User: The target is a general stress protein FMN-binding split barrel domain-containing protein, possibly just one domain of it. How does the starting minibinder sit on it?

Target: MKFLKYSSLLVIVILFSSTHANTQEKKASKSNNKTLIQAAKEIMQNAKTCALITVDDKGIARVRTMDPFPPKENLIVWFGTNSNSRKVKQIQENNNVTLYYEDPDKTGYVTIYGIATIVNDVTEKEKHWKTKWKDFYPNYPKDYTLIKVIPKWMEVVSETRGILGDTKTWKPQKVTF

Starting binder: MTIEEILKKLGLDEEKTEIAKRSKGYFLYYKKDGEEYIAYVDFNANIKKLFKVSDLSKEDLLMFRMINQ

This is the structural model for those sequences.
């Protein structure tokens, strides 16, 4: 009689512990938004440059390297460019852009899906300027276009930070802004 | 002057010269005598700035190119 009573109690405890542990393990595998944004910011700072993807008037993705300013709060990105470049016209016609940053050690990356805006405010253009750029823009402020990218969402992978995708779908961890 | 007239005056081949237009002139990317150059020229073919690519840092060369893409 006493042996069966202990056996039944032990089985119930084991089942609850196993179920609870599985639930906690799944929740613990995801990072919160602050951790993801901080990791993305660090990767973007380490990479220094990014790929900018624009969409042309035929719906084709166009890609080039950019040298943006370091990321701001909520991963807002600023960059300056030649006003007569194809990217400026493409952004004016379709402001949906993608930024891609690869961590230099090749262990992670960040993809930013955002809206690009041409910023005409003189104070912002002066703030987002480097003295050494006089050689690239000899008629500054003419021919200098300032662009602000406001993220809609981002995806981040970082093996060194334990920021991995979903084990079944391979979807990267994501932040929506 | 037209860009064609500027290139002719400078002795540059249009098919071998990369051209980036600006409000007051052109950046011209070309080879001459085994060297690469980046020149900023006005609309009268006066060279206002001249850079030998071999004297540029890799970062500056990349900047000269990517801002036009």
């Amino acid at each position: 009689m006493k042996f069966l009573k202990y056996s039944s109690l032990l089985v119930i405890v084991i089942l609850f512990s196993s179920t609870h542990a599985n639930t906690q393990e799944k929740k613990a595998s995801k990072s919160n938004n602050k951790t993801l944004i901080q990791a993305a910011k660090e990767i973007m700072q380490n990479a220094k440059t990014c790929a900018l993807i624009t969409v042309d008037d035929k719906g084709i993705a166009r890609v080039r390297t950019m040298d943006p300013f370091p990321p701001k709060e909520n991963l807002i990105v600023w960059f300056g460019t030649n006003s007569n470049s194809r990217k400026v016209k493409q952004i004016q016609e379709n402001n949906n852009v993608t930024l891609y940053y690869e961590d230099p050690d090749k262990t992670g990356y960040v993809t930013i899906y955002g809206i690009a805006t041409i910023v005409n405010d003189v104070t912002e253009k002066e703030k987002h300027w480097k003295t050494k750029w006089k050689d690239f823009y000899p008629n500054y402020p003419k021919d200098y276009t300032l662009i602000k990218v406001i993220p809609k969402w981002m995806e981040v992978v970082s093996e060194t930070r334990g920021i991995l995708g979903d084990t079944k779908t391979w979807k990267p961890q994501k932040v929506t802004f | 002057m037209t860009i064609e007239e500027i290139l002719k005056k400078l002795g540059l081949d249009e098919e071998k010269t990369e051209i980036a237009k600006r409000s007051k002139g052109y950046f011209l990317y070309y080879k001459k005598d085994g060297e690469e150059y980046i020149a900023y020229v006005d609309f009268n073919a006066n060279i206002k700035k001249l850079f030998k690519v071999s004297d540029l840092s890799k970062e500056d060369l990349l900047m000269f190119r990517m801002i036009n893409q």

Reply: The binder's second helix lies against target Trp133, Phe136 and Tyr137, and its far end hydrogen-bonds to Thr81, Asn82 and Lys87. The binder's strands cover target Asp135, Pro138 and Asn139, while binder residues 21 to 24 run past Asn82, Asn84 and Asp143. All structures and effects here are computational predictions, judged at the interface rather than measured.

User: What does the first step, Tyr40→Asp/Phe51→Glu, do?

Reply: Binder Tyr40 rests on target Pro138 and hydrogen-bonds to Asn139, while binder Phe51 lies against Asp135. The pair is predicted to impair binding severely. The model cannot place the variant reliably. Two rings give way to acids near target Asp135, so lost packing and repulsion are both plausible, but neither swap can be singled out.

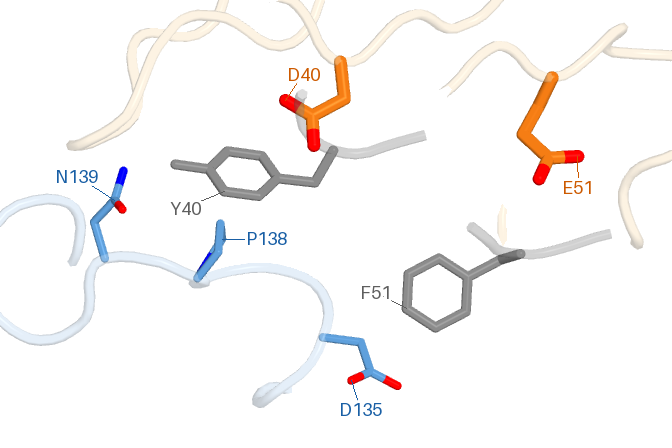
Tyr40→Asp/Phe51→Glu beside target Asp135, Pro138 and Asn139, with old side chains gray, new ones orange and target residues blue. Dashes in these pictures mark polar contacts in a single prediction; only those that persist from model to model count as bonds in the text.

User: What about Asp60→Thr?

Reply: Binder Asp60, in the second helix, touches target Phe136. The swap is a predicted gain and becomes the current lead. Threonine keeps that contact, and binder Phe51 now reaches Phe136 too. An uncharged side chain with a methyl group probably suits the aromatic ring better than a carboxylate.

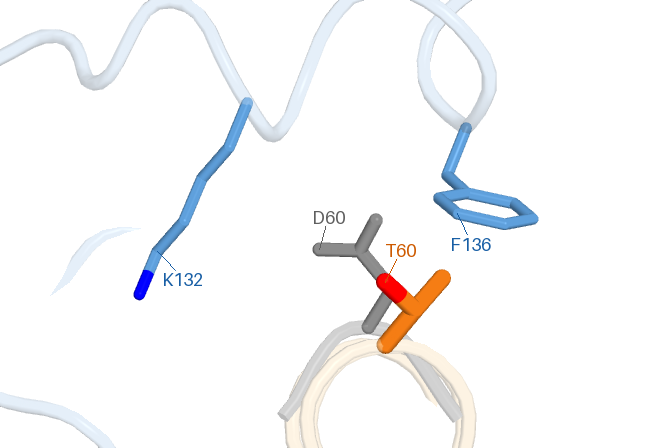
Asp60→Thr with target Lys132 and Phe136.

User: And Phe64→Leu?

Reply: Binder Phe64, a helical turn along, also leans on target Phe136. With leucine, the design is far less likely to bind, by the model. No dependable arrangement emerges. Leucine is hydrophobic too, so the ring's size and flat face may be what matter.

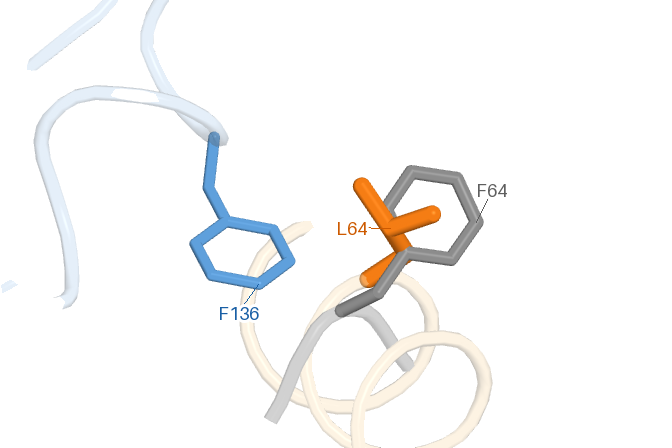
Phe64→Leu with target Phe136.

User: How does Lys21→Glu/Met63→Phe fare?

Reply: In the current lead, binder Lys21, on the first strand, makes a backbone hydrogen bond to target Asn82, and binder Met63 touches Lys132, Trp133 and Phe136. Together the swaps are predicted to improve binding, and both carry forward. Glu21 keeps the bond and adds contact with target Asn84, while Phe63 keeps Trp133 and Phe136 but leaves Lys132. A ring may fit well among those aromatics, though either swap could be responsible.

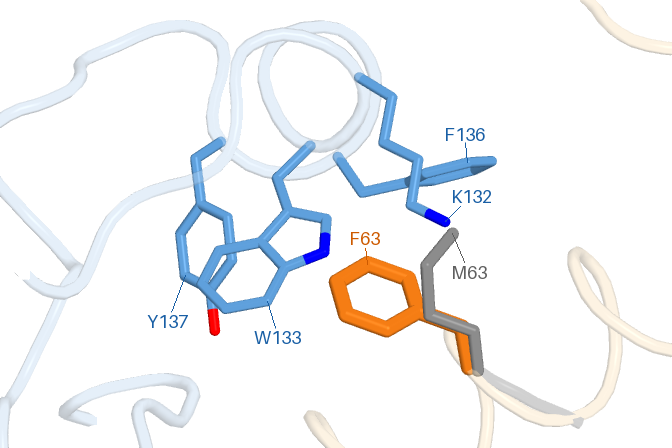
Met63→Phe with target Lys132, Trp133, Phe136 and Tyr137.

User: What happens with Met66→Val?

Reply: Binder Met66 spans the target's Thr65, Met66 and Asp67, with a backbone hydrogen bond to Lys87. Valine is predicted to be deleterious. It retains all but Asp67. Elsewhere, binder Phe51 loses target Phe136, and binder Gln69 gains a backbone bond to Arg86. Short, branched valine probably lacks methionine's reach and is less comfortable in a helix.

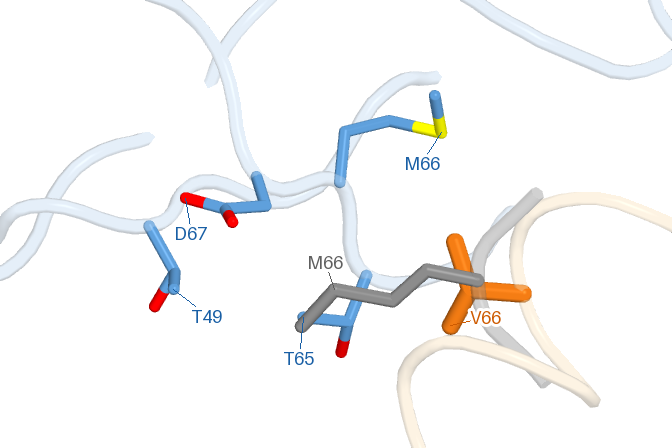
Met66→Val with target Thr49, Thr65, Met66 and Asp67.

User: What does Gln69→Asp do?

Reply: Gln69, the binder's last residue, lies against target Arg64. The swap is predicted to be neutral, so the current lead stays. Aspartate trades that contact for a salt bridge with target Arg86 and a backbone hydrogen bond to Lys87. The exchange may simply balance out.

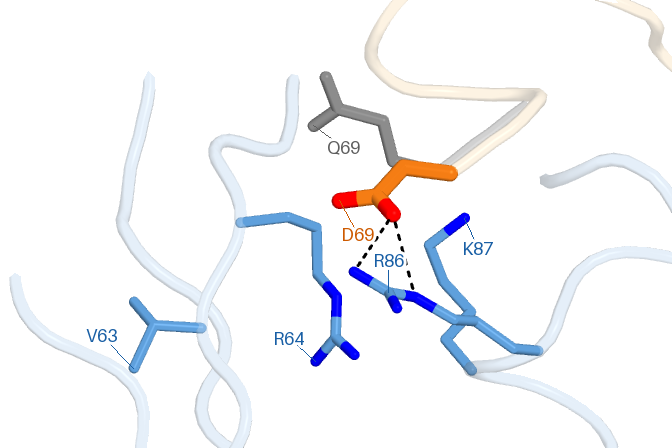
Gln69→Asp with target Val63, Arg64, Arg86 and Lys87.

User: And Gln69→Glu?

Reply: This replaces the same glutamine beside target Arg64. Predicted binding is essentially unchanged, and glutamine stays. Glutamate keeps the contact, forms salt bridges with target Arg64 and Arg86, and makes backbone bonds to Arg86 and Lys87. Charge pairs at a chain end may add little because water and motion compete with them.

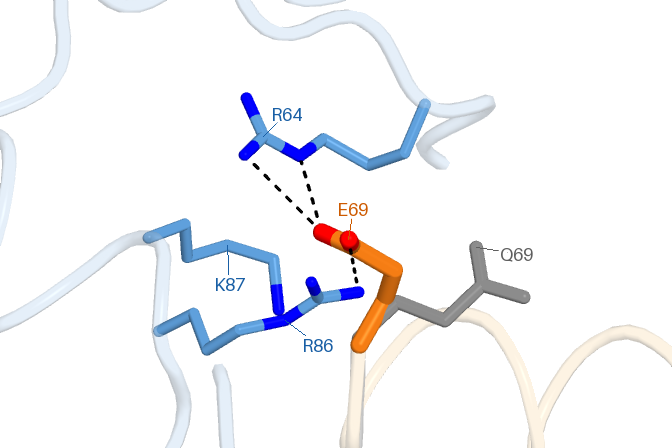
Gln69→Glu with target Arg64, Arg86 and Lys87.

User: What about Ala20→Ser?

Reply: Binder Ala20, on the first strand, only grazes target Asn82. The model finds the variant about as likely to bind, and it is not kept. Serine hydrogen-bonds to Asn82, but binder Glu21 loses its backbone bond there, so one bond seems to replace another.

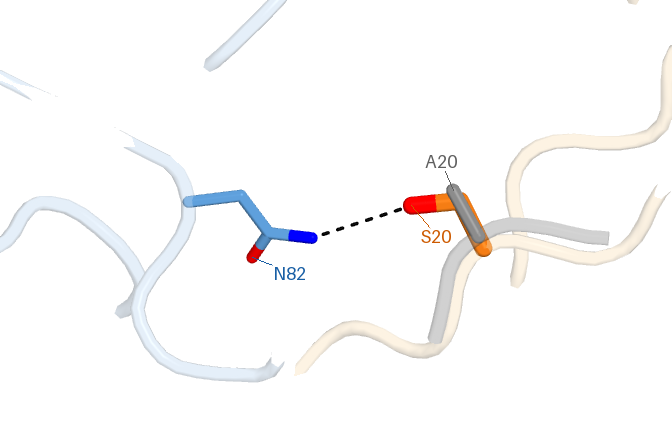
Ala20→Ser with target Asn82.

User: How does Arg22→Tyr/Phe51→Ile turn out?

Reply: Binder Arg22 lies along target Asn82 and Asp143, hydrogen-bonding to Asn82 and the backbone of Phe136. Binder Phe51 touches Asp135 and Phe136. The result is a large predicted loss, with no trustworthy placement. Tyrosine may be too bulky, or isoleucine a poor substitute for a ring; this step cannot separate them.

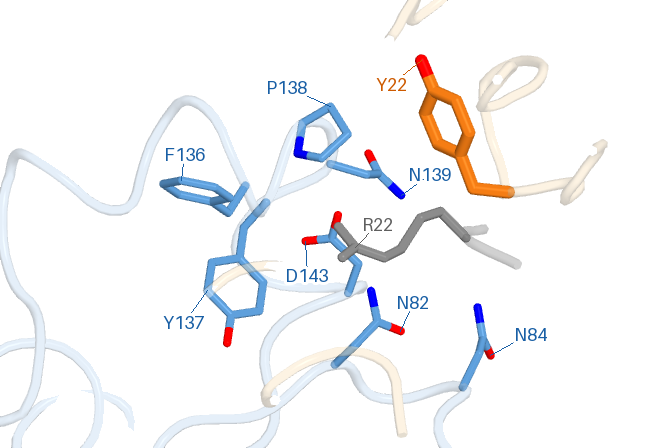
Arg22→Tyr with target Asn82, Asn84, Phe136 to Asn139, and Asp143.

User: And Phe51→Asn?

Reply: This removes the fourth-strand ring lying against target Asp135 and Phe136. It is predicted to be strongly deleterious. Asparagine makes no lasting contact with the target, probably being too small and polar to cover that surface.

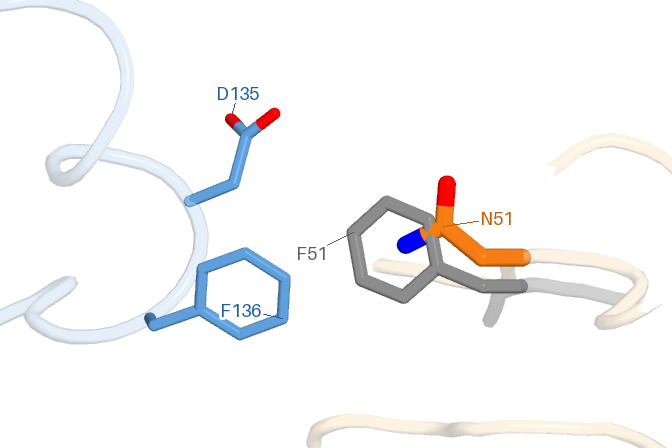
Phe51→Asn with target Asp135 and Phe136.

User: What does Tyr40→Leu do?

Reply: Binder Tyr40, on the third strand, meets target Pro138 and hydrogen-bonds to Asn139. Leucine makes binding much less likely, by the model, and leaves the binder's position uncertain. Like aspartate earlier, it offers neither a ring to stack on proline nor tyrosine's far-reaching hydroxyl, and either could matter.

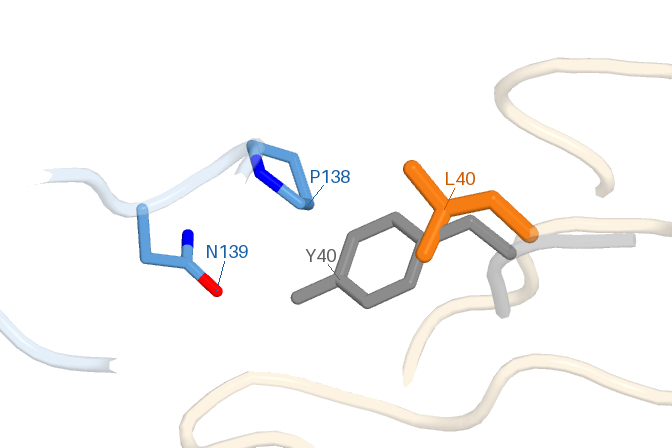
Tyr40→Leu with target Pro138 and Asn139.

User: What about Phe51→Met/Asn68→Leu?

Reply: Binder Phe51 covers target Asp135 and Phe136, and binder Asn68, ending the second helix, hydrogen-bonds to Asn82. The combination is predicted to impair binding greatly. No convincing complex forms. Methionine lacks the ring and leucine's side chain cannot hydrogen-bond, so either could contribute.

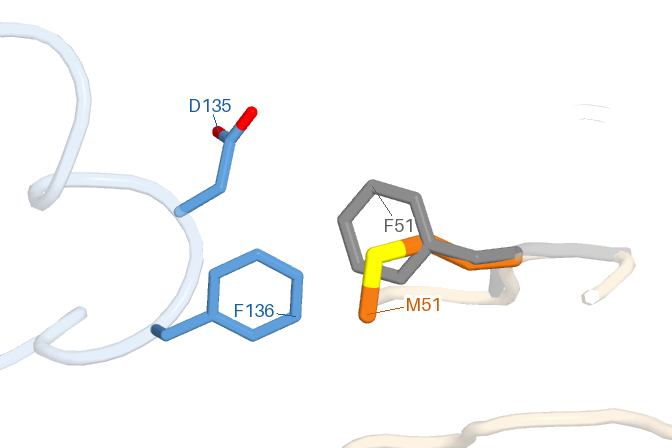
Phe51→Met with target Asp135 and Phe136, the variant overlaid on the earlier design's pose.

User: And Ala20→Ser/Asn68→Leu?

Reply: Both binder residues face target Asn82, Ala20 brushing it and Asn68 hydrogen-bonding to it. A large predicted loss follows, again without a reliable placement. Since Ala20→Ser alone is neutral, Asn68→Leu is the likely cause, presumably by putting a greasy group where Asn82 needs a polar partner.

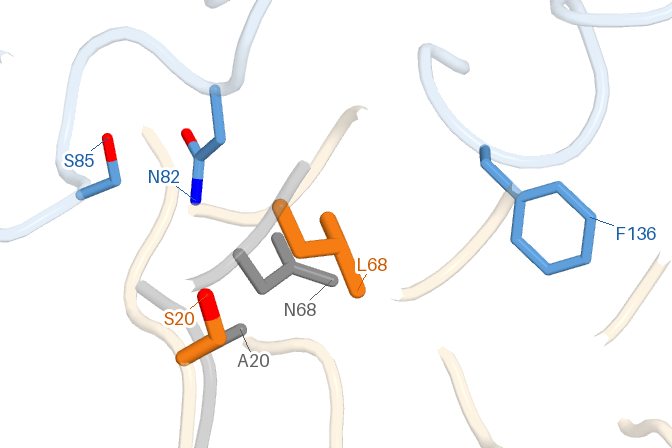
Ala20→Ser/Asn68→Leu with target Asn82, Ser85 and Phe136, the variant overlaid on the earlier design's pose.

User: What happens with Arg22→Met?

Reply: Binder Arg22 contacts target Asn82 and Asp143, with hydrogen bonds to Asn82 and the Phe136 backbone. The swap is predicted to be beneficial and becomes the current lead. Methionine gives up both bonds but still lies along Asn82 and Asp143. Binder Ser23 gains contact with target Lys142, and binder Ile67 with Phe136. A slim, flexible chain may fill this space without the cost of burying a charge.

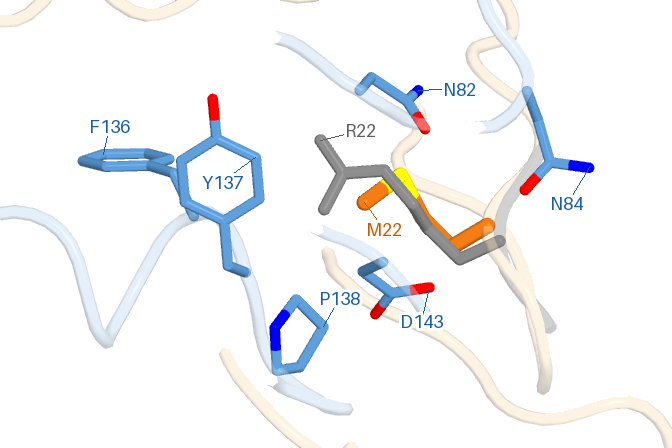
Arg22→Met with target Asn82, Asn84, Phe136, Tyr137, Pro138 and Asp143.

User: How does Glu59→Ile/Ile67→Leu fare?

Reply: Binder Glu59 forms a salt bridge with target Lys132. Binder Ile67 nestles against Phe136 and Tyr137, its backbone bonding to Thr81, Asn82 and Lys87. This variant is far less likely to bind, by the model. Ile59 has no persistent partner, and Leu67 keeps only a backbone bond to Asn82.

The helix seems to shift. Binder Phe63 leaves target Trp133 and takes over Asp67 from binder Met66, while binder Asn68 and Gln69 gain backbone bonds to Arg86 and Lys87. Binder Lys49 also loses target Asp135. Either the missing salt bridge or leucine's different shape could be behind this.

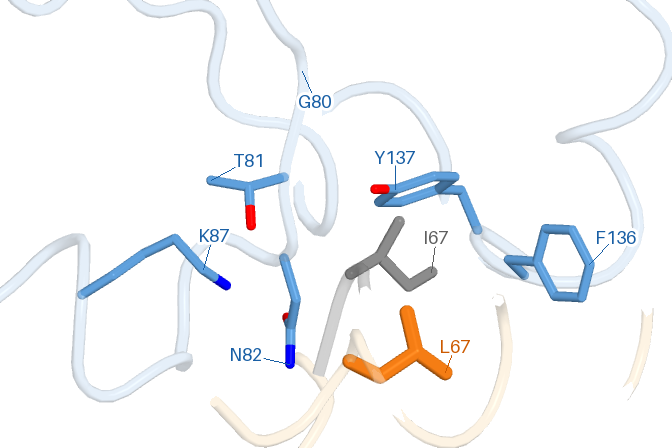
Ile67→Leu with target Gly80, Thr81, Asn82, Lys87, Phe136 and Tyr137.

User: Which design is best overall?

Reply: The one carrying Lys21→Glu/Arg22→Met/Asp60→Thr/Met63→Phe. It is far more likely to bind than the start, by the model, and its predicted interface is confident.

Final binder: MTIEEILKKLGLDEEKTEIAEMSKGYFLYYKKDGEEYIAYVDFNANIKKLFKVSDLSKETLLFFRMINQ

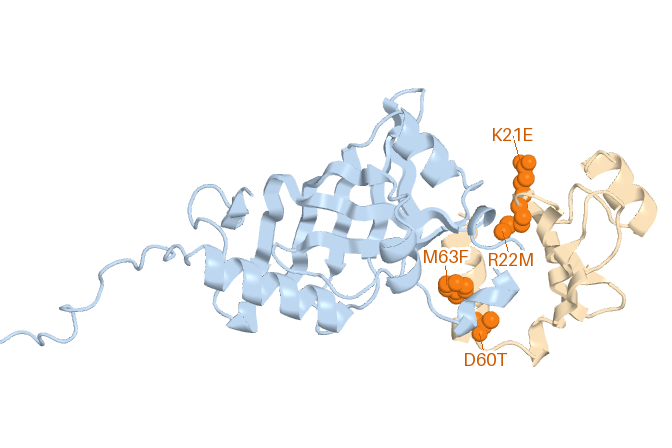
The whole final complex, target pale blue and binder pale orange, with side chains that differ from the start as orange spheres.

User: So what does this target want from a binder?

Reply: The predictions favor a largely aromatic cover for target Trp133, Phe136 and Pro138: binder Tyr40, Phe51 and Phe64, with uncharged Thr60 alongside. Binder Phe27 and Phe63 join this cluster, though neither is tested alone. Around target Asn82, they favor polar Asn68 and flexible, uncharged Met22 on the binder. Binder position 66 does better with long methionine than with valine.

Binder Ile67, with its backbone bonds, and Glu59, paired with target Lys132, are worth keeping, although their evidence is joint. Binder positions 20 and 69 tolerate the swaps tried, but new polar contacts there bring no predicted gain. Above all, the predictions argue against replacing the binder's rings at 40, 51 and 64 with smaller side chains, or putting a hydrophobic one at 68.